The target is a DinB-like domain-containing protein from unclassified Chloroflexota.

Target sequence: MHTRDEAWGALDSGFKTFMDTMGQLTEEELTSRPVVGKWSVKDVVAHVWSLMEEAARTVKAWDGRRPWQEGVAFDDEWNERHVREKEALALIAVVDGLTGAHRQLMHLLDVAEDEALAVVAKDPKGEEMPLVDYFYAMAQYYNDHVNDLKAYQDHCLECD

Starting nanobody binder, numbered sequentially: QVQLVESGGGLVQAGGSLRLSCAASGSDLSIHLMGWYRQAPGKQRDFLAVIIFDDHTFYADSVKGRFTISRDNAKNTAYLQMNSLKVEDTAVYYCAASGYDDGGTLYWGQGTQVTVSS

This is the structural model for those sequences.
Amino acid sequence: MHTRDEAWGALDSGFKTFMDTMGQLTEEELTSRPVVGKWSVKDVVAHVWSLMEEAARTVKAWDGRRPWQEGVAFDDEWNERHVREKEALALIAVVDGLTGAHRQLMHLLDVAEDEALAVVAKDPKGEEMPLVDYFYAMAQYYNDHVNDLKAYQDHCLECD
Amino acid sequence: QVQLVESGGGLVQAGGSLRLSCAASGSDLSIHLMGWYRQAPGKQRDFLAVIIFDDHTFYADSVKGRFTISRDNAKNTAYLQMNSLKVEDTAVYYCAASGYDDGGTLYWGQGTQVTVSS
């Protein structure tokens, strides 16, 4: 079981690395070219925003009693729908949304009682873990999508 | 609510520099994003720069390398350092902020005039 500080540090580091990677790109590079299927970098940010919002809901519902509900699979259809809902937003609005969701998640970690962080429940994928480990695991979504952004940068070396 | 007050505008020669300040007050303890926009006469309000709570920054392509946004958390103040100013930078400059509780709604200042003369 991770500590509160380890989970906090992983989320903080993940967010900072994701934002550093994105900040190396121009506004045109962020919005114009697909990096994952049809998704631009802006769409990847919108996706991560949606994941962090859902993580906050999962944390608030974390009580160790309810089994994982079928039909919330975070599959390609769920991902595409939430990206499309944000498609019309300007880049700054998407960055603001992710930033707010991230800060909400960090706040939930900060105020959680030590006893609450130890409660074992199933995450949305059906994996059992204490709540603190769920916070720690959310950093993986930042890291996974950093790799998506880096793959875009490697391909775009020929765009000049 | 959040109130934003810009300062530091004025007249400057092309090639010169100015530093704008935006002081936030009211519910300012929960601000997580501050930014700068500008509007030239007869044009739409254009995004320039933004800084988030952990000092990450984003810039419009037109000002990247010339403008630098920064902040001072103790004063709830954002700054825009503008270097190598051009006549086309002449505009009213607006500060914007988004608070923790406000769900992506930007609060706006009243603006400060910047005039770049050749």

All structures and outcomes here are computed predictions, and none comes from an experiment.

## Trial 1: S98R

S98R, in the binder's CDR3, ranks about level with the starting baseline. Serine hydrogen-bonds to target D96, whereas arginine forms a salt bridge with it. The charge pairing brings no net gain, perhaps because a long, flexible side chain is costly to immobilize.

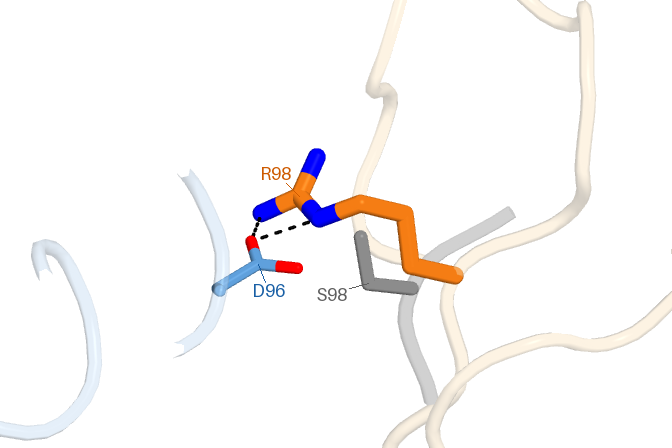
S98R beside target D96, with the old side chain gray, the new one orange and target residues blue. These views use one predicted model apiece and draw its polar contacts as dashes; some don't hold up in repeat predictions, and the text doesn't count them.

## Trial 2: F53L+F58Y+Y100R

F53L+F58Y+Y100R ranks far worse. In the baseline's CDR2, F53 packs against target F15, T99 and R103, and F58 against M19, M22 and G23; Y100 in CDR3 has no stable contact. The mutant cannot be placed reliably, and no single mutation can be blamed.

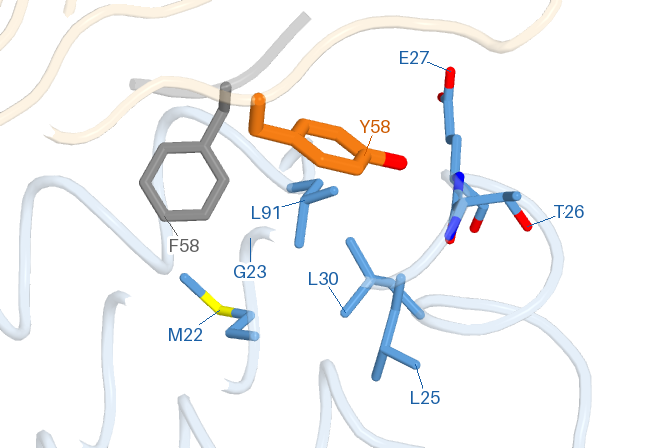
F58Y with target M22, G23, L25 and L91.

## Trial 3: I52M

I52M, in CDR2, ranks far worse. Isoleucine rests against target F15, but with methionine the binding mode is uncertain. A longer, unbranched side chain may fit this hydrophobic spot poorly.

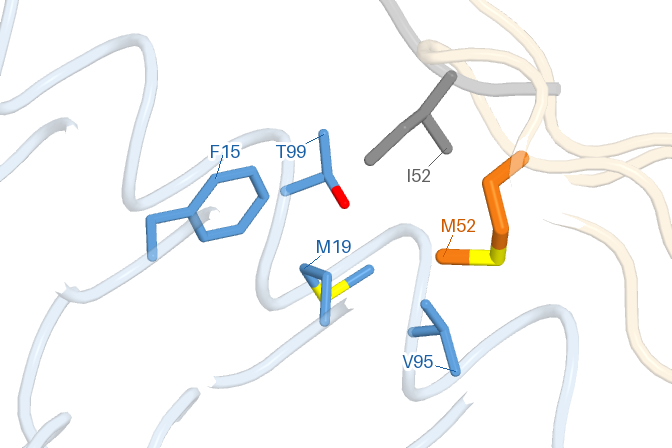
I52M with target F15, M19, V95 and T99.

## Trial 4: I31L+Y100L+G104L

The triple mutation I31L+Y100L+G104L ranks worse. Originally, I31 in CDR1 grazes target R103, while in CDR3 Y100 lacks a lasting contact and the G104 backbone hydrogen-bonds to target D96. Replacing glycine could restrict that loop, but no dependable pose emerges to test this idea.

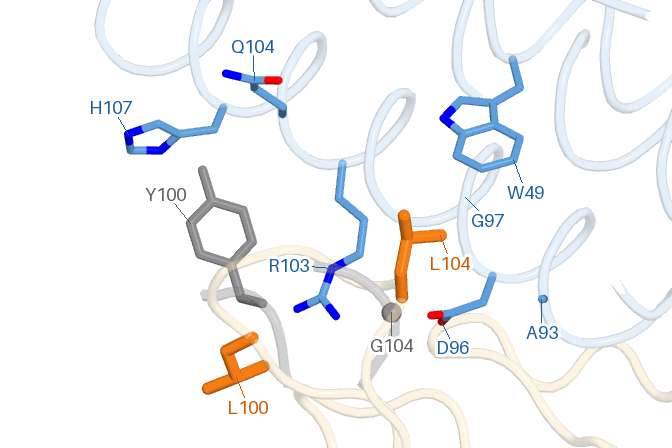
G104L and Y100L with target D96, R103 and Q104.

## Trial 5: H32N

H32N, in CDR1, ranks better and becomes the baseline. Histidine simply leans on target R103. Asparagine hydrogen-bonds to R103 and to both the side chain and backbone of D96, and it packs against T99. Its compact amide can donate and accept hydrogen bonds, which probably suits this polar stretch of helix. Binder Y100 also begins to engage R103.

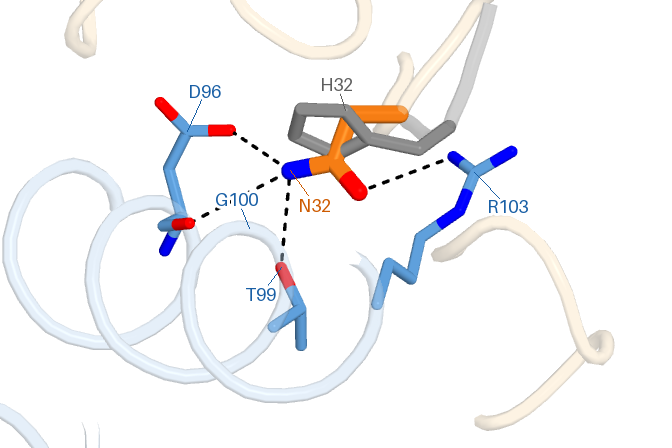
H32N with target D96, T99 and R103.

## Trial 6: S98T

With S98T in CDR3, the design ranks far worse. Threonine keeps the hydrogen bond to target D96 and adds packing there, but framework D61 loses its bond to the backbone of target E27. The extra methyl may nudge the binder, although the contacts hardly explain so large a drop.

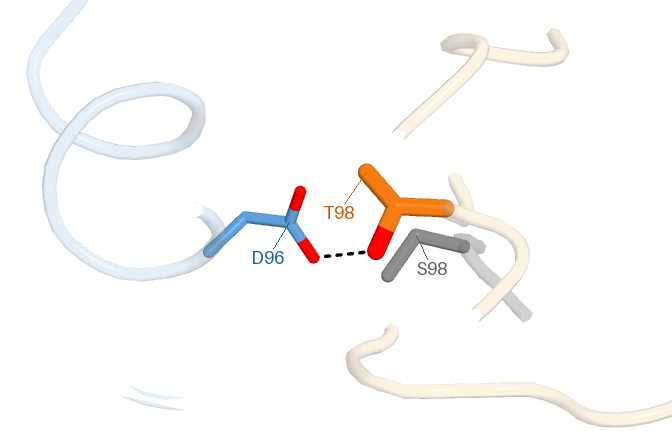
S98T beside target D96.

## Trial 7: L106F

L106F, in CDR3, ranks better and is carried forward. Leucine only brushes target I92, whereas phenylalanine packs against D96, plausibly because its broad ring covers more helix surface. Binder F58 gains contact with target V95, while binder L33 and Y37 lose contact with I92.

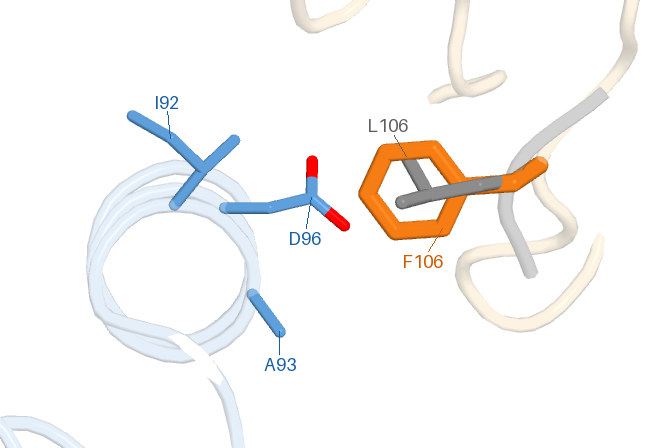
L106F with target I92, A93 and D96.

## Trial 8: D28N+F53Y+Y100F

D28N+F53Y+Y100F ranks better, giving a new baseline. CDR1 position 28 has no persistent contact in either form, and Y53 in CDR2 keeps the phenylalanine's packing on target F15, T99 and R103. In CDR3, F100 gives up tyrosine's hydrogen bonds to target R103 and Q104 but still packs on both and adds G100. Those bonds appear dispensable, though the gain cannot be assigned to one mutation.

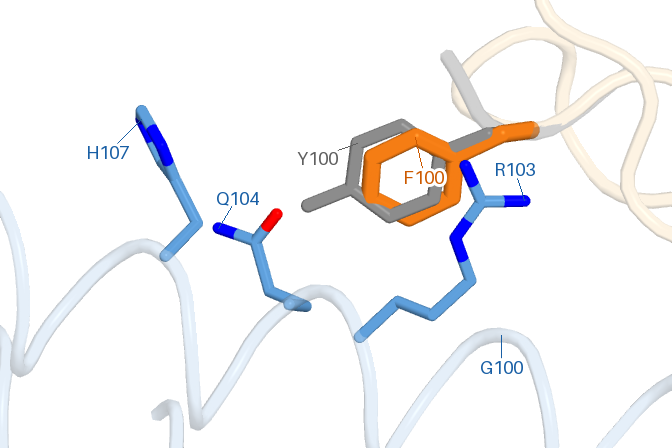
Y100F with target G100, R103 and Q104.

## Trial 9: I52T+D54E+D102R

Combining I52T+D54E+D102R yields a design that ranks far worse. In CDR2, the smaller T52 keeps target T99 but loses F15, while the longer E54 packs on F15, which aspartate only skimmed. CDR3 position 102 makes no steady contact before or after. Binder Y53 also loses F15 and T99, so disturbed CDR2 packing may contribute, but the cause is not isolated.

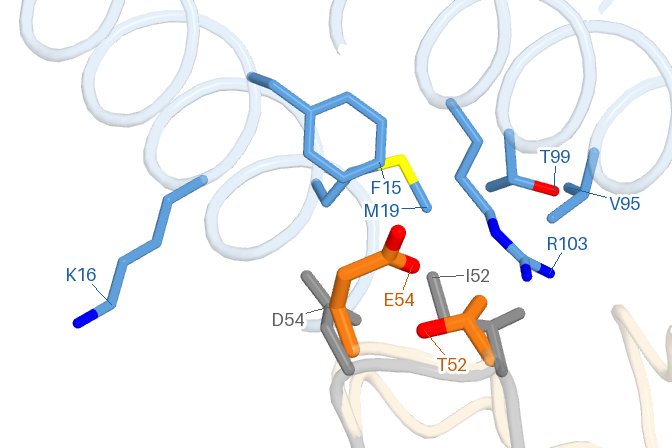
I52T and D54E with target F15, K16 and T99.

## Trial 10: S98R

On the current baseline, S98R ranks far worse. A salt bridge again replaces the hydrogen bond to target D96, but now binder F106 loses D96 and binder D61 loses T26 and E27. Arginine may compete for space with F106, which was still leucine in trial 1.

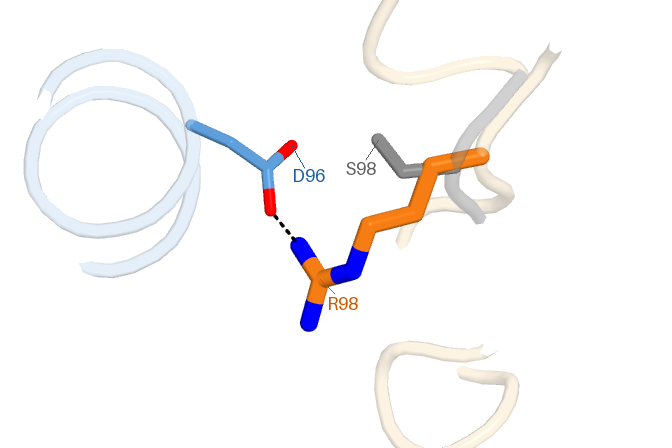
S98R next to target D96.

## Trial 11: I52L+Y53F+F58L+S98T

I52L+Y53F+F58L+S98T ranks about the same, and the baseline stays. In CDR2, L52 trades target F15 and T99 for V95, F53 keeps tyrosine's contacts, and L58 retains M22 and V95 but loses M19 and G23. T98 still hydrogen-bonds to target D96, while binder F106 moves from D96 to A93. The accompanying mutations may accommodate or offset the threonine that fared poorly alone.

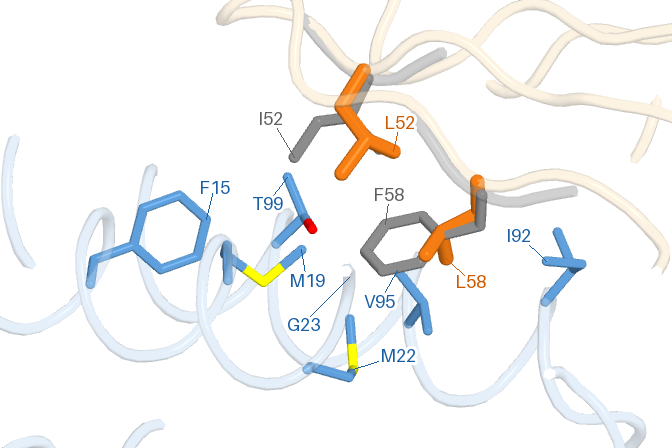
F58L and I52L with target F15, M19, M22 and V95.

## Trial 12: L33V+D54E+H56F+F100P

The set L33V+D54E+H56F+F100P ranks far worse. V33 in CDR1 keeps target D96 and adds I92. In CDR2, E54 loses aspartate's faint contact with target F15 and K16, and F56 keeps histidine's packing on K16, M19 and D20 without its hydrogen bonds. P100 abandons target G100, R103 and Q104. Proline removes the ring and constrains CDR3, making it a plausible but unproven cause.

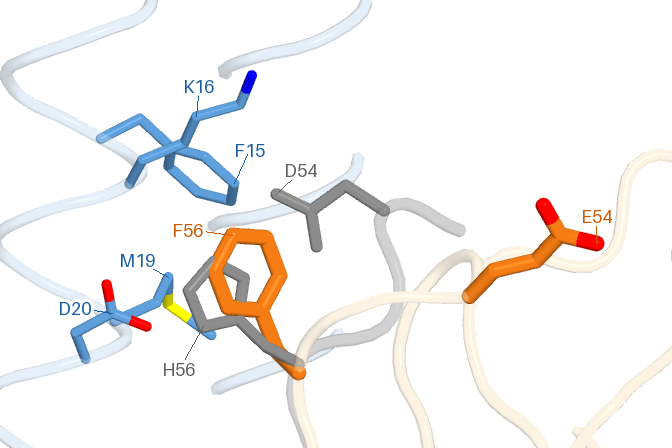
H56F and D54E with target F15, K16, M19 and D20.

## Trial 13: S30D+L33V+I52T+H56F

S30D+L33V+I52T+H56F ranks better and replaces the baseline. In CDR1, D30 turns serine's hydrogen bond with target R103 into a salt bridge, and V33 adds V95 to its D96 contact. In CDR2, T52 keeps T99 but not F15, and F56 again packs on K16, M19 and D20 without hydrogen bonding. Framework Y37 regains target I92, while F47 shifts from I92 to E27 and L91.

Charge pairing may help, but credit belongs to the set. L33V, I52T and H56F all appeared in poorer designs, so a losing combination does not rule out its members.

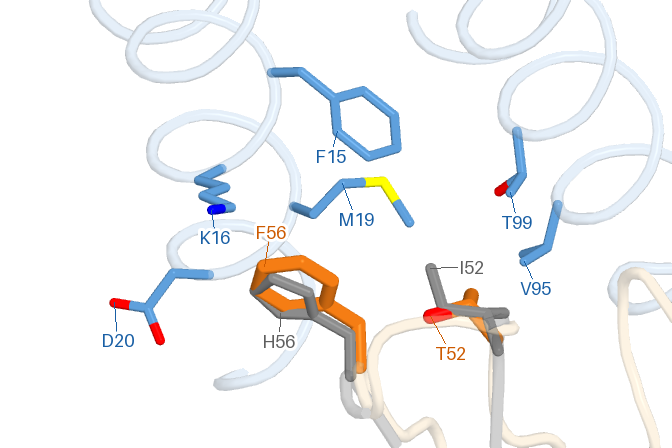
H56F and I52T with target K16, M19, D20 and T99.

## Trial 14: D30Y

D30Y, in CDR1, ranks worse. The salt bridge to target R103 disappears, and neutral tyrosine finds no steady partner. Binder N32 also loses its hydrogen bond to R103, and binder F100 loses G100 and Q104, suggesting that aspartate helps organize this patch.

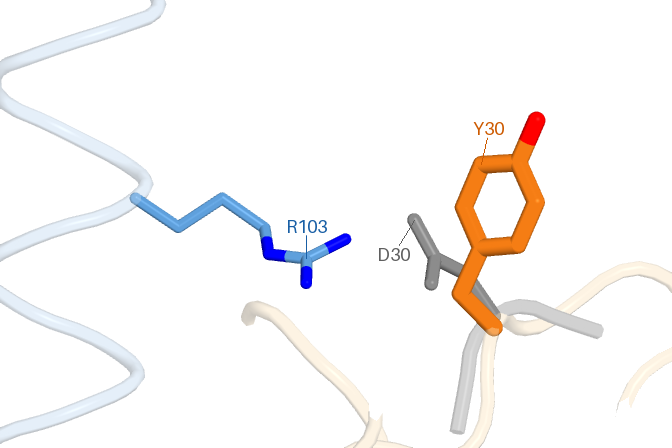
D30Y beside target R103.

## Trial 15: D30R

Reversing the charge with D30R also ranks worse. Arginine cannot pair with the positive target R103 and forms no lasting contact, and binder F100 again loses G100 and Q104. Since tyrosine also ranks worse, losing the acid is a simpler explanation than repulsion alone.

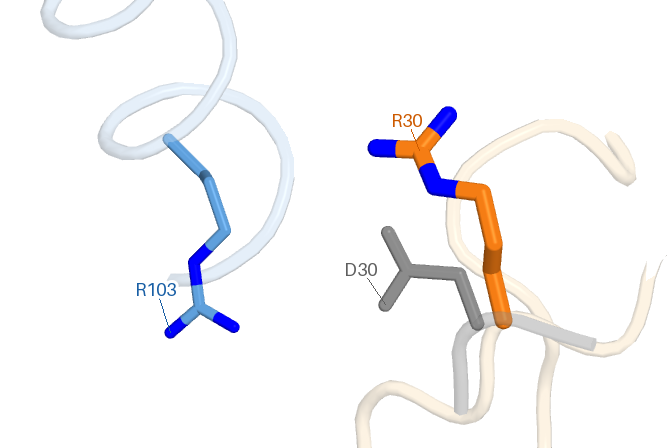
D30R beside target R103.

## Trial 16: S98T

S98T ranks far worse on this baseline too. The hydrogen bond to target D96 survives and threonine adds packing, but binder F106 loses D96 and binder Y53 loses R103. Extra bulk here seems to unsettle other contacts, with a cost that depends on the surrounding sequence.

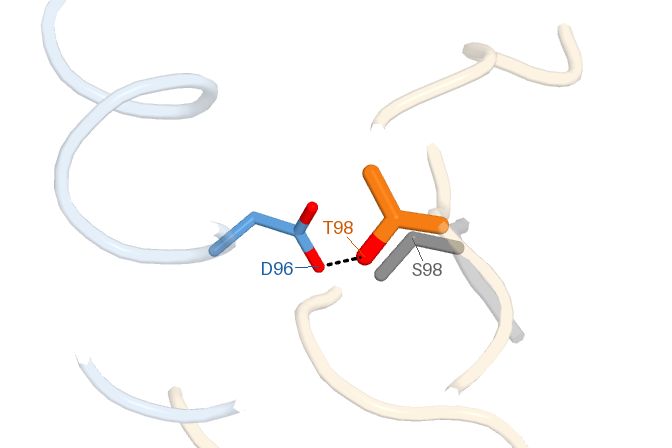
S98T next to target D96.

## Trial 17: G35Y

G35Y, at the end of CDR1, ranks far worse. Glycine lies just within reach of target I92, whereas tyrosine makes no stable contact and the binder shifts. Framework Y37 loses target I92, and F47 loses E27 and L91. The ring probably occupies space needed for a close approach.

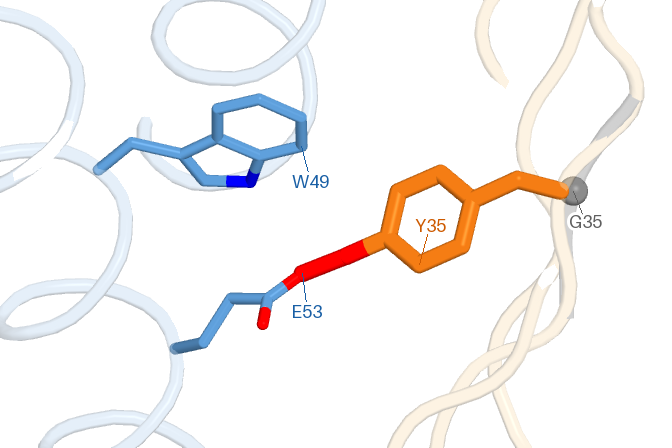
G35Y with target W49 and E53, the old binder overlaid on the new pose.

## Final design

The best design comes from trial 13. It carries D28N+S30D+H32N+L33V+I52T+F53Y+H56F+Y100F+L106F, ranks far better than the start and has a confidently predicted interface.

Final sequence: QVQLVESGGGLVQAGGSLRLSCAASGSNLDINVMGWYRQAPGKQRDFLAVITYDDFTFYADSVKGRFTISRDNAKNTAYLQMNSLKVEDTAVYYCAASGFDDGGTFYWGQGTQVTVSS

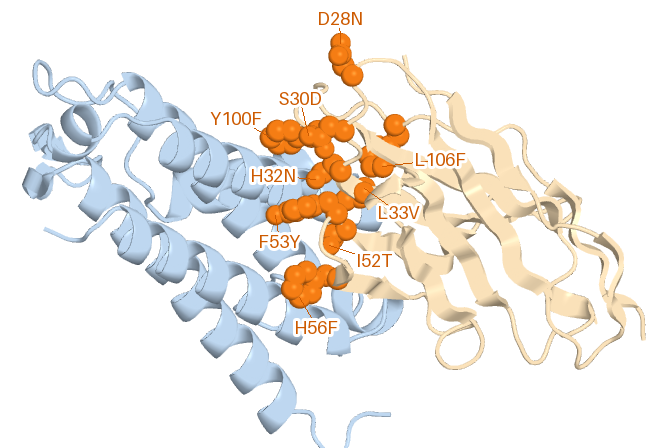
The final complex, with the target pale blue, the binder pale orange and side chains that differ from the start as orange spheres.

## What the predictions favor

Around target D96 and R103, the predictions favor compact polar side chains: an acid at binder position 30 to pair with R103, asparagine at 32 to link both residues, and serine at 98 to hydrogen-bond with D96.

Aromatic rings supply much of the packing. Binder F106, supported by a single-mutation trial, covers target I92, A93 and D96. Binder Y53 meets T99 and R103, F100 meets G100, R103 and Q104, and F56 and F58 line the helix from K16 to G23. Evidence for these four comes only from combined mutations. The smaller binder V33 and T52 fit against V95 and T99, respectively. In the framework, Y37 and F47 pack on target I92 and L91, while D61 and K64 hydrogen-bond around Q24 and T26.

The predictions disfavor tyrosine or arginine at binder position 30, tyrosine at 35 and methionine at 52. Enlarging S98 never helps and often costs heavily, even when it creates a salt bridge, so a new contact is best weighed against those it displaces.